Mutating a minibinder against an aphid reverse transcriptase

The target is reverse transcriptase from Macrosiphum euphorbiae.

Target sequence: MIPDIRRWVHQSNHEAMTFHMAQALTGHGCFQHYLWKRRRADDPHCMHCDEPDDTAEHTLFNCPFWAEDRREMEQCVGRPLQPNDVPDIILGPEQELLPDAASRRRRIEAMAEGLRLAFGRMVEAILGRKEDAERVRQARLF

Starting binder sequence: PTIEERLIEKKEAFAEAERNGEDSSEPKRELIRVISEAESQGEFDLLDRLYAENPGVFYFALKGAK

A model of the two together, with the target as the first chain:
């Protein structure tokens, strides 16, 4: 899912990176696939739907349990969000492809910032709620 | 139709093609043309309002346009 994190670091505002965004981009977080590989879960299946392999990609883009948390972002893009949208969202426009006219360039950059912020809100909401659900599940095992 | 009505119409045509996984090249070109027309008419407050409502739709239309 992460084609070139070095470009993201170079081209973006670093204060927008959060713990949950890092988990989303690396797949190292509250995802049963990752936890199963780390021997913290017995099975990689999604705890919230029928998907047999709960990856970061499944959680963020496909799991129906989190569909409402995607609503704002999907309204912004006018369609269901796809994993291959992430580079465009996170990295913003390539400098070589920006128009020469300063006013249009500035507006494209503002749209990209708005889109990136909406994506960040989506990621934070989903992963925060997923971690809360896991904490509740673990407490019930006592 | 007004420039605003044409912008909304072309935006929706582009967004619909994208939703359906269809070739969106022609709707994109038409949207860019109307955006350029609106810019030439000085309609930047209108464009900024529309961009704020659907930033992703307009971003994906414009990000590779010269």
């Amino acid at each position: 899912m992460i084609p070139d994190i070095r470009r993201w670091v170079h081209q973006s505002n670093h204060e927008a990176m959060t713990f949950h965004m890092a988990q989303a981009l690396t797949g190292h977080g509250c995802f049963q696939h990752y936890l199963w590989k780390r021997r913290r879960a017995d099975d990689p299946h999604c705890m919230h739907c029928d998907e047999p392999d709960d990856t970061a990609e499944h959680t963020l883009f496909n799991c129906p349990f989190w569909a409402e948390d995607r609503r704002e972002m999907e309204q912004c893009v006018g369609r269901p969000l796809q994993p291959n949208d992430v580079p465009d969202i996170i990295l913003g426009p390539e400098q070589e492809l920006l128009p020469d006219a300063a006013s249009r360039r500035r507006r494209i950059e503002a749209m990209a910032e708005g889109l990136r912020l909406a994506f960040g809100r989506m990621v934070e909401a989903i992963l925060g709620r997923k971690e809360d659900a896991e904490r509740v599940r673990q407490a019930r095992l006592f | 139709p007004t420039i605003e009505e044409r912008l909304i119409e072309k935006k929706e045509a582009f967004a619909e093609a994208e939703r359906n996984g269809e070739d969106s090249s022609e709707p994109k070109r038409e949207l860019i043309r109307v955006i350029s027309e609106a810019e030439s008419q000085g309609e930047f407050d209108l464009l900024d309002r529309l961009y704020a409502e659907n930033p992703g739709v307009f971003y994906f239309a414009l990000k590779g346009a010269k």

Every structure and effect here is computed, and none has been confirmed by experiment.

What does F58R, in the binder's fourth helix, do to the starting sequence?

Prediction: Computed binding goes down sharply. F58 rests against target M111, and with arginine there the binder has no reliable placement. A charged group probably makes a poor partner for the nonpolar methionine.

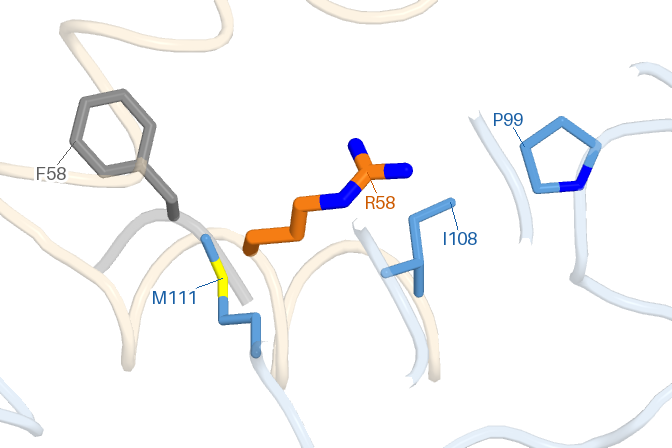
F58R near target P99, I108 and M111, with the old side chain gray, the new one orange and target residues blue. Each close-up shows one of several predicted models, with close polar atoms joined by dashes; the text follows the consensus of the predictions, so the two can differ.

What happens with G64I, in the binder's tail?

Prediction: This mutation is predicted to weaken binding greatly. G64 has no lasting contact with the target, yet the mutant finds no convincing bound position. A bulky, branched hydrophobic residue may not suit this loop.

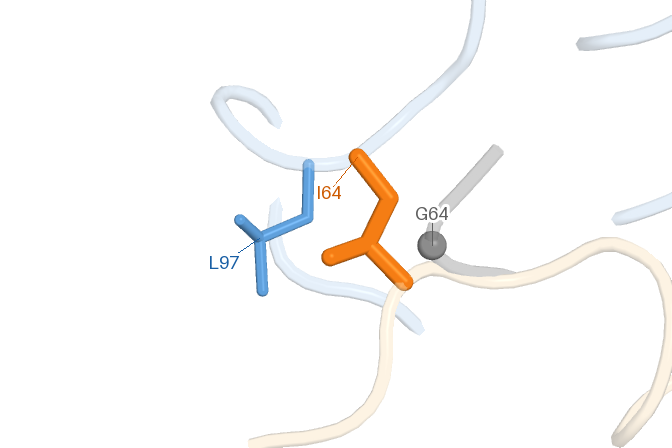
G64I beside target L97.

How does glutamate fare at the same position, as G64E?

Prediction: Computed binding is about unchanged. The glutamate reaches target L97 without evident benefit, so the parent sequence keeps glycine. The position can evidently hold a side chain, depending on its shape or polarity.

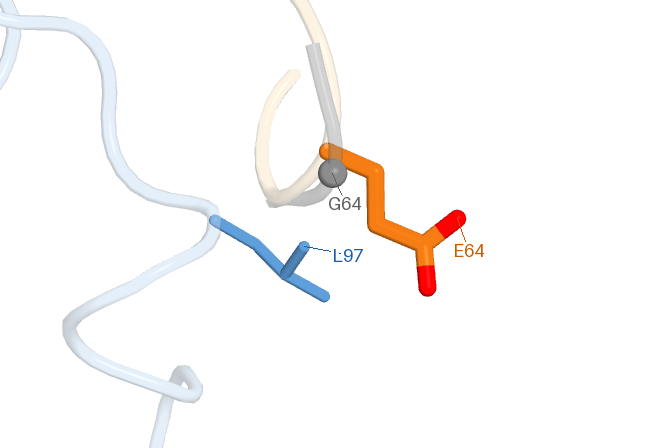
G64E beside target L97.

What follows from D48S/V57I/F60D, across the third and fourth helices?

Prediction: Predicted binding is far weaker. In the parent sequence, D48 forms a salt bridge with target R107, V57 meets target C76 and V77, and F60 covers target V77, D85, D88 and L115. The mutant cannot be placed reliably. Putting aspartate beside two target acids is a plausible cause, but the three effects cannot be separated.

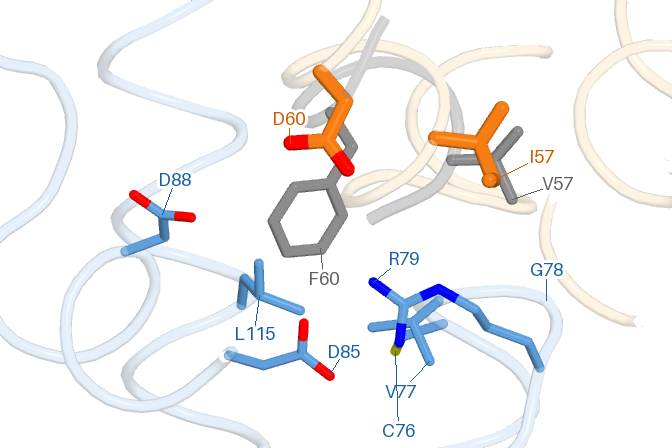
F60D and V57I, overlaid on the parent pose, with target C76, V77, G78, R79, D85, D88 and L115.

What about V57A alone, in the fourth helix?

Prediction: The mutant underperforms in silico. V57 lies against target V77 and shares a backbone hydrogen bond with target C76, whereas alanine only grazes them. Binder Y59 gains contact with target M111, while F60 loses target L115. Valine's bulk may help hold this stretch of backbone in place.

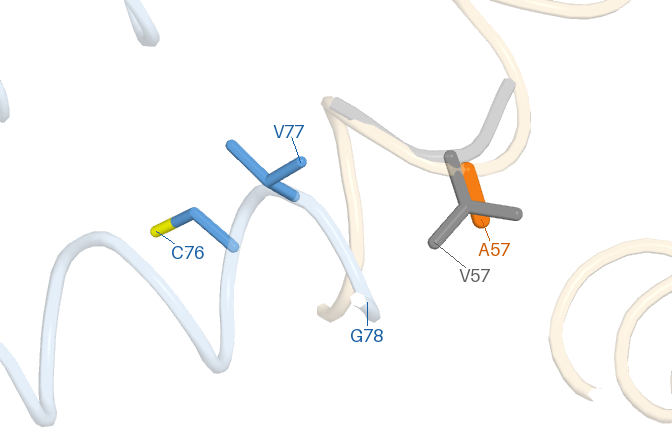
V57A with target C76, V77 and G78.

How does the interface respond to S36D, in the second helix?

Prediction: Computed binding goes up. Serine's hydrogen bond to target R104 becomes a salt bridge. Binder E39 already pairs with that arginine, and a second carboxylate probably complements its positive charge better than a neutral hydroxyl does. S36D joins the parent sequence.

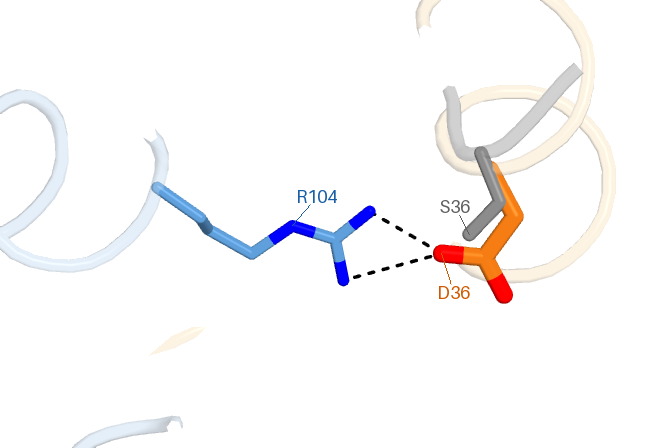
S36D beside target R104.

What is the effect of Y51F, which removes a hydroxyl from the third helix?

Prediction: Predicted binding is much weaker. Both rings lie against target R107 and M111, so the contacts do not explain the drop. The hydroxyl appears to matter, and tyrosine stays.

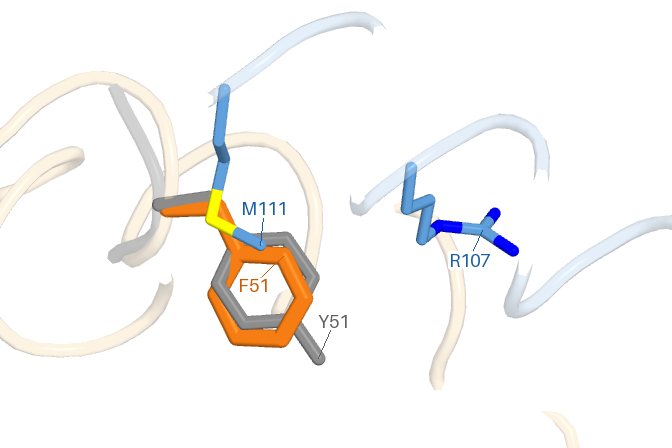
Y51F with target R107 and M111.

Where does F44D/F58Y/K66F lead, with mutations in the third helix, fourth helix and tail?

Prediction: Computed binding goes down. D44 replaces ring packing on target R107 with a salt bridge, and binder E39 and L47 also reach that arginine. Y58 only brushes target M111. F66 trades lysine's contacts with target E96 and L97 for P93 and I108.

Binder Y59 gains target M111 but loses I108 and its hydrogen bond to the D88 backbone, while binder L62 leaves target R104. Perhaps F66 crowds Y59, though no mutation can be blamed individually. New salt bridges do not guarantee a net gain.

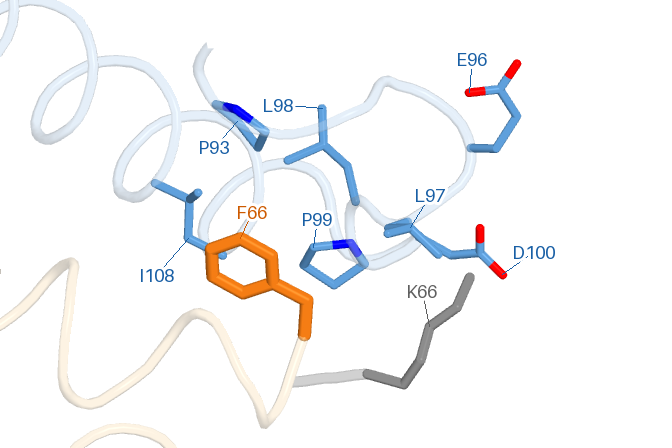
K66F among target P93, E96 through D100, and I108.

Suppose the fourth helix carries Y59H: what then?

Prediction: A large loss of binding is predicted. Tyrosine hydrogen bonds to the backbone of target D88 and nestles among P93, I108, A112 and L115. Histidine keeps target A112 and L115 and adds M111, but gives up the rest, probably because it is shorter and more polar. A new hydrogen bond from binder K66 to the target L98 backbone does not compensate.

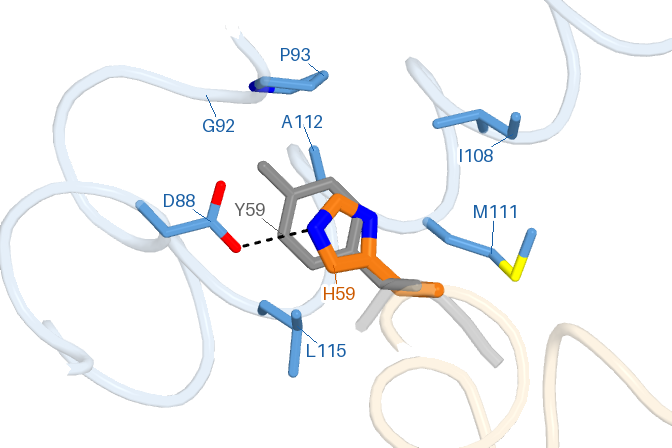
Y59H among target D88, G92, P93, I108, M111, A112 and L115.

How does R19L/I32V/I35V, in the first two helices, compare with the parent sequence?

Prediction: It underperforms in silico. R19 hydrogen bonds to the backbone of target G78 and lies along R79; leucine cannot make that bond and meets target P80 instead. Binder positions 32 and 35 have little or no target contact either way. The lost bond is a reasonable suspect, although the smaller valines could also affect the binder's own packing.

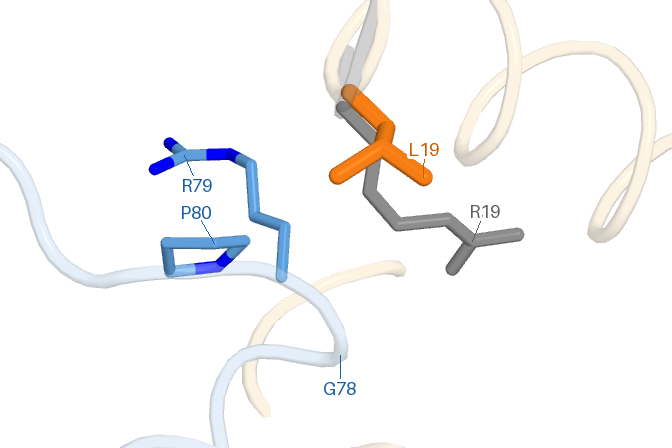
R19L with target G78, R79 and P80.

What comes of Y51F/N54K/L62T, spanning the third helix to the fourth?

Prediction: Computed binding falls steeply, and no dependable complex emerges. In the parent sequence, Y51 contacts target R107 and M111, N54 skims target Q75 and C76, and L62 meets target R104 and I108. Y51F is already very costly alone, so this says little about the other two mutations.

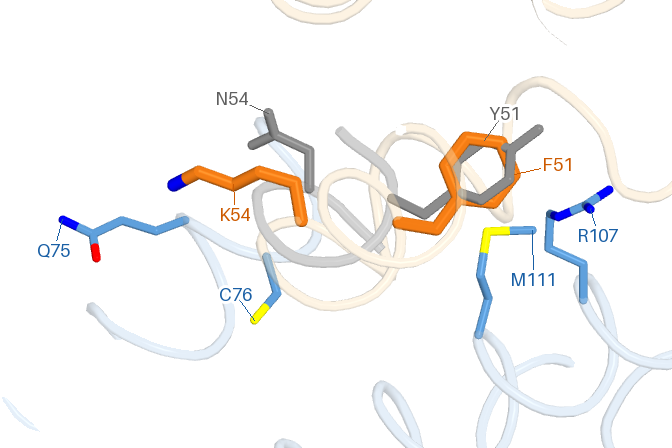
Y51F and N54K with target Q75, C76, R107 and M111.

And I32V/G56N/V57F, in the second and fourth helices?

Prediction: The combination is predicted to weaken binding severely. Binder I32 makes no consistent target contact, but G56 and V57 both form backbone hydrogen bonds with target C76. The mutant's placement is uncertain. Larger side chains may prevent the two backbones from approaching so closely.

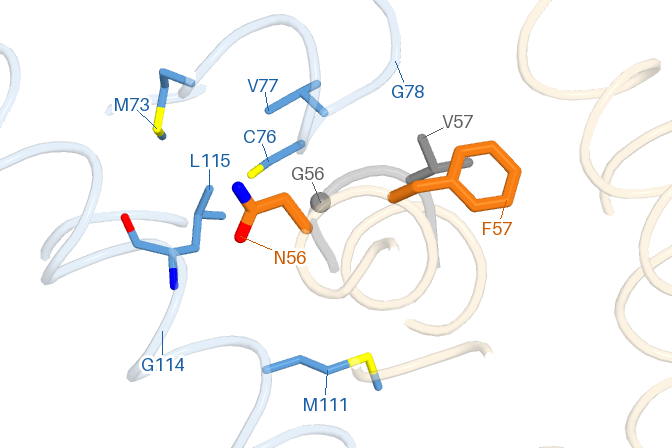
G56N and V57F with target M73, C76, V77, G78, M111, G114 and L115.

What should we expect from D48Y/P55V/G64M, in the third helix, fourth helix and tail?

Prediction: Predicted binding is far weaker, with no well-defined docking. The mutant gives up the acid that pairs with target R107 and the proline that sits against target C76 and M111. It also puts a hydrophobic residue near target L97, as G64I does. Any of these could contribute.

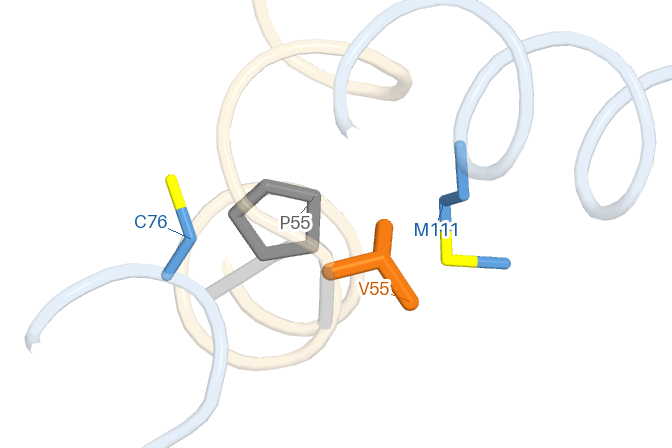
P55V, overlaid on the parent pose, with target C76 and M111.

What does F58Y do on its own?

Prediction: Computed binding holds about level. Tyrosine leans on target M111 as phenylalanine does, which suggests that either aromatic ring serves where arginine does not. The parent sequence retains F58.

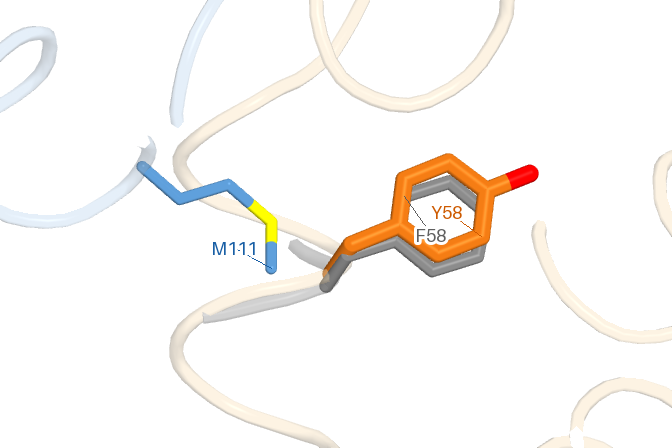
F58Y beside target M111.

How does N54H/P55A/K66R fare, around the start of the fourth helix and in the tail?

Prediction: It roughly matches the parent sequence in silico. H54 stays at the fringe of target C76, A55 keeps target M111 but loses C76, and R66 keeps target L97 without lysine's hydrogen bond to the E96 backbone. These positions seem tolerant, unless opposing effects cancel. The mutant is not carried forward.

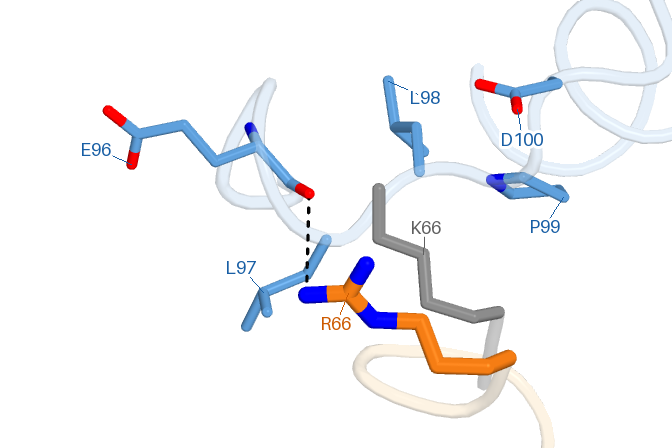
K66R with target E96 through D100.

What results from I35L/G56Q/K66S, in the second helix, fourth helix and tail?

Prediction: Computed binding drops a long way, and no trustworthy bound arrangement appears. In the parent sequence, I35 hardly reaches target R104, G56 bonds to the target C76 backbone, and K66 contacts target E96 and L97. Both mutants that replace G56 fare very poorly, hinting that space is tight there, though neither isolates it.

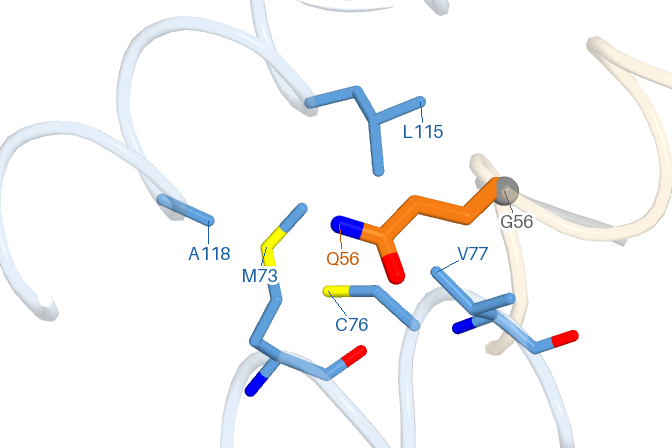
G56Q, overlaid on the parent pose, with target M73, C76, V77, L115 and A118.

What happens with A15K/N54H/G64D, in the first helix and two loop positions?

Prediction: These mutations are predicted to strengthen binding. K15 settles against target G78 and D64 against target L97, where alanine and glycine scarcely reach, while H54 remains marginal at target C76. Binder Y59 adds packing on target D88, although P55, F60 and L62 lose target M111, L115 and R104, respectively. Fuller contact at the edges may account for the gain, but no single mutation can claim it. All three enter the parent sequence.

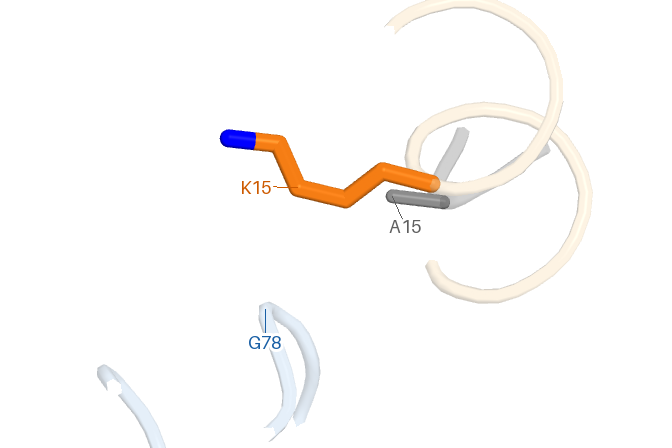
A15K beside target G78.

On this background, what does K66R do at the binder's tip?

Prediction: Predicted binding is much the same. Lysine's hydrogen bond to the target E96 backbone gives way to arginine resting on target L97. The positive charge is preserved and the exchange seems even, so K66 stays.

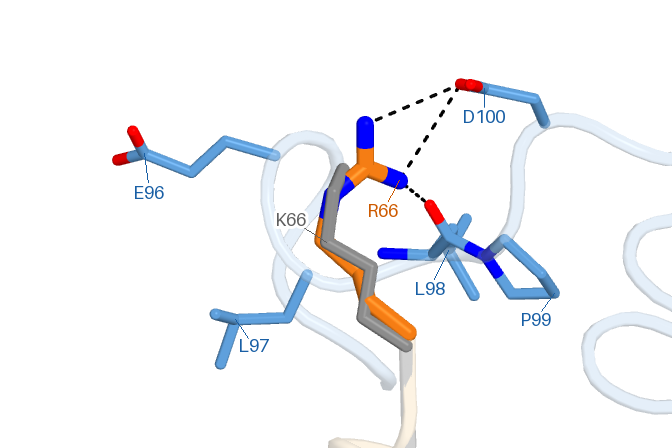
K66R near target E96, L97, L98, P99 and D100.

The best design is A15K/S36D/N54H/G64D. Its predicted binding is far stronger than that of the starting sequence, and its interface is modelled with confidence.

Final binder sequence: PTIEERLIEKKEAFKEAERNGEDSSEPKRELIRVIDEAESQGEFDLLDRLYAEHPGVFYFALKDAK

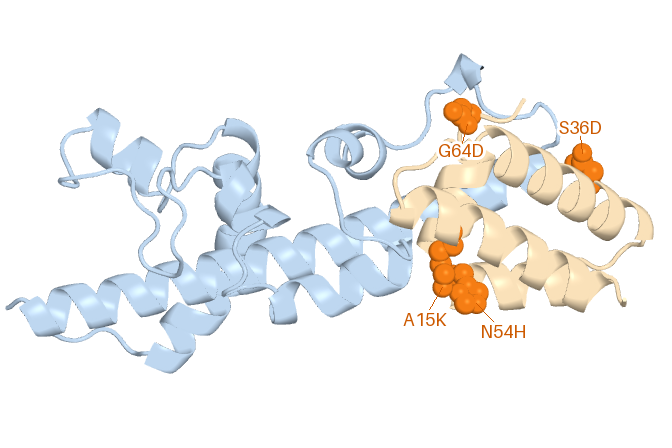
The final complex, with the target pale blue, the binder pale orange and side chains that differ from the start as orange spheres.

What, then, does this target want from a binder? The predictions favor a closely fitting fourth helix: glycine at 56 and valine at 57 against the target C76 backbone, an aromatic ring at 58 on target M111, and tyrosine at 59 reaching from a nonpolar patch to the target D88 backbone. Tyrosine is also preferred at 51, against target R107 and M111. The best design keeps F60 over target V77 and L62 on target I108, though neither is tested alone.

Around that center, the predictions favor complementary charges. Binder D36 and E39 pair with target R104, binder D48 with target R107, binder E18 with target R79, and binder K63 with target D88; only D36 has its benefit isolated. Binder R19 supplies a hydrogen bond to target G78, and K15, H54 and D64 are favored as a group. The predictions argue against arginine at 58, alanine at 57, histidine at 59, phenylalanine at 51 and isoleucine at 64. Less certainly, since the evidence comes from combined mutations, they also discourage enlarging G56, removing the acid at 48 or placing one at 60.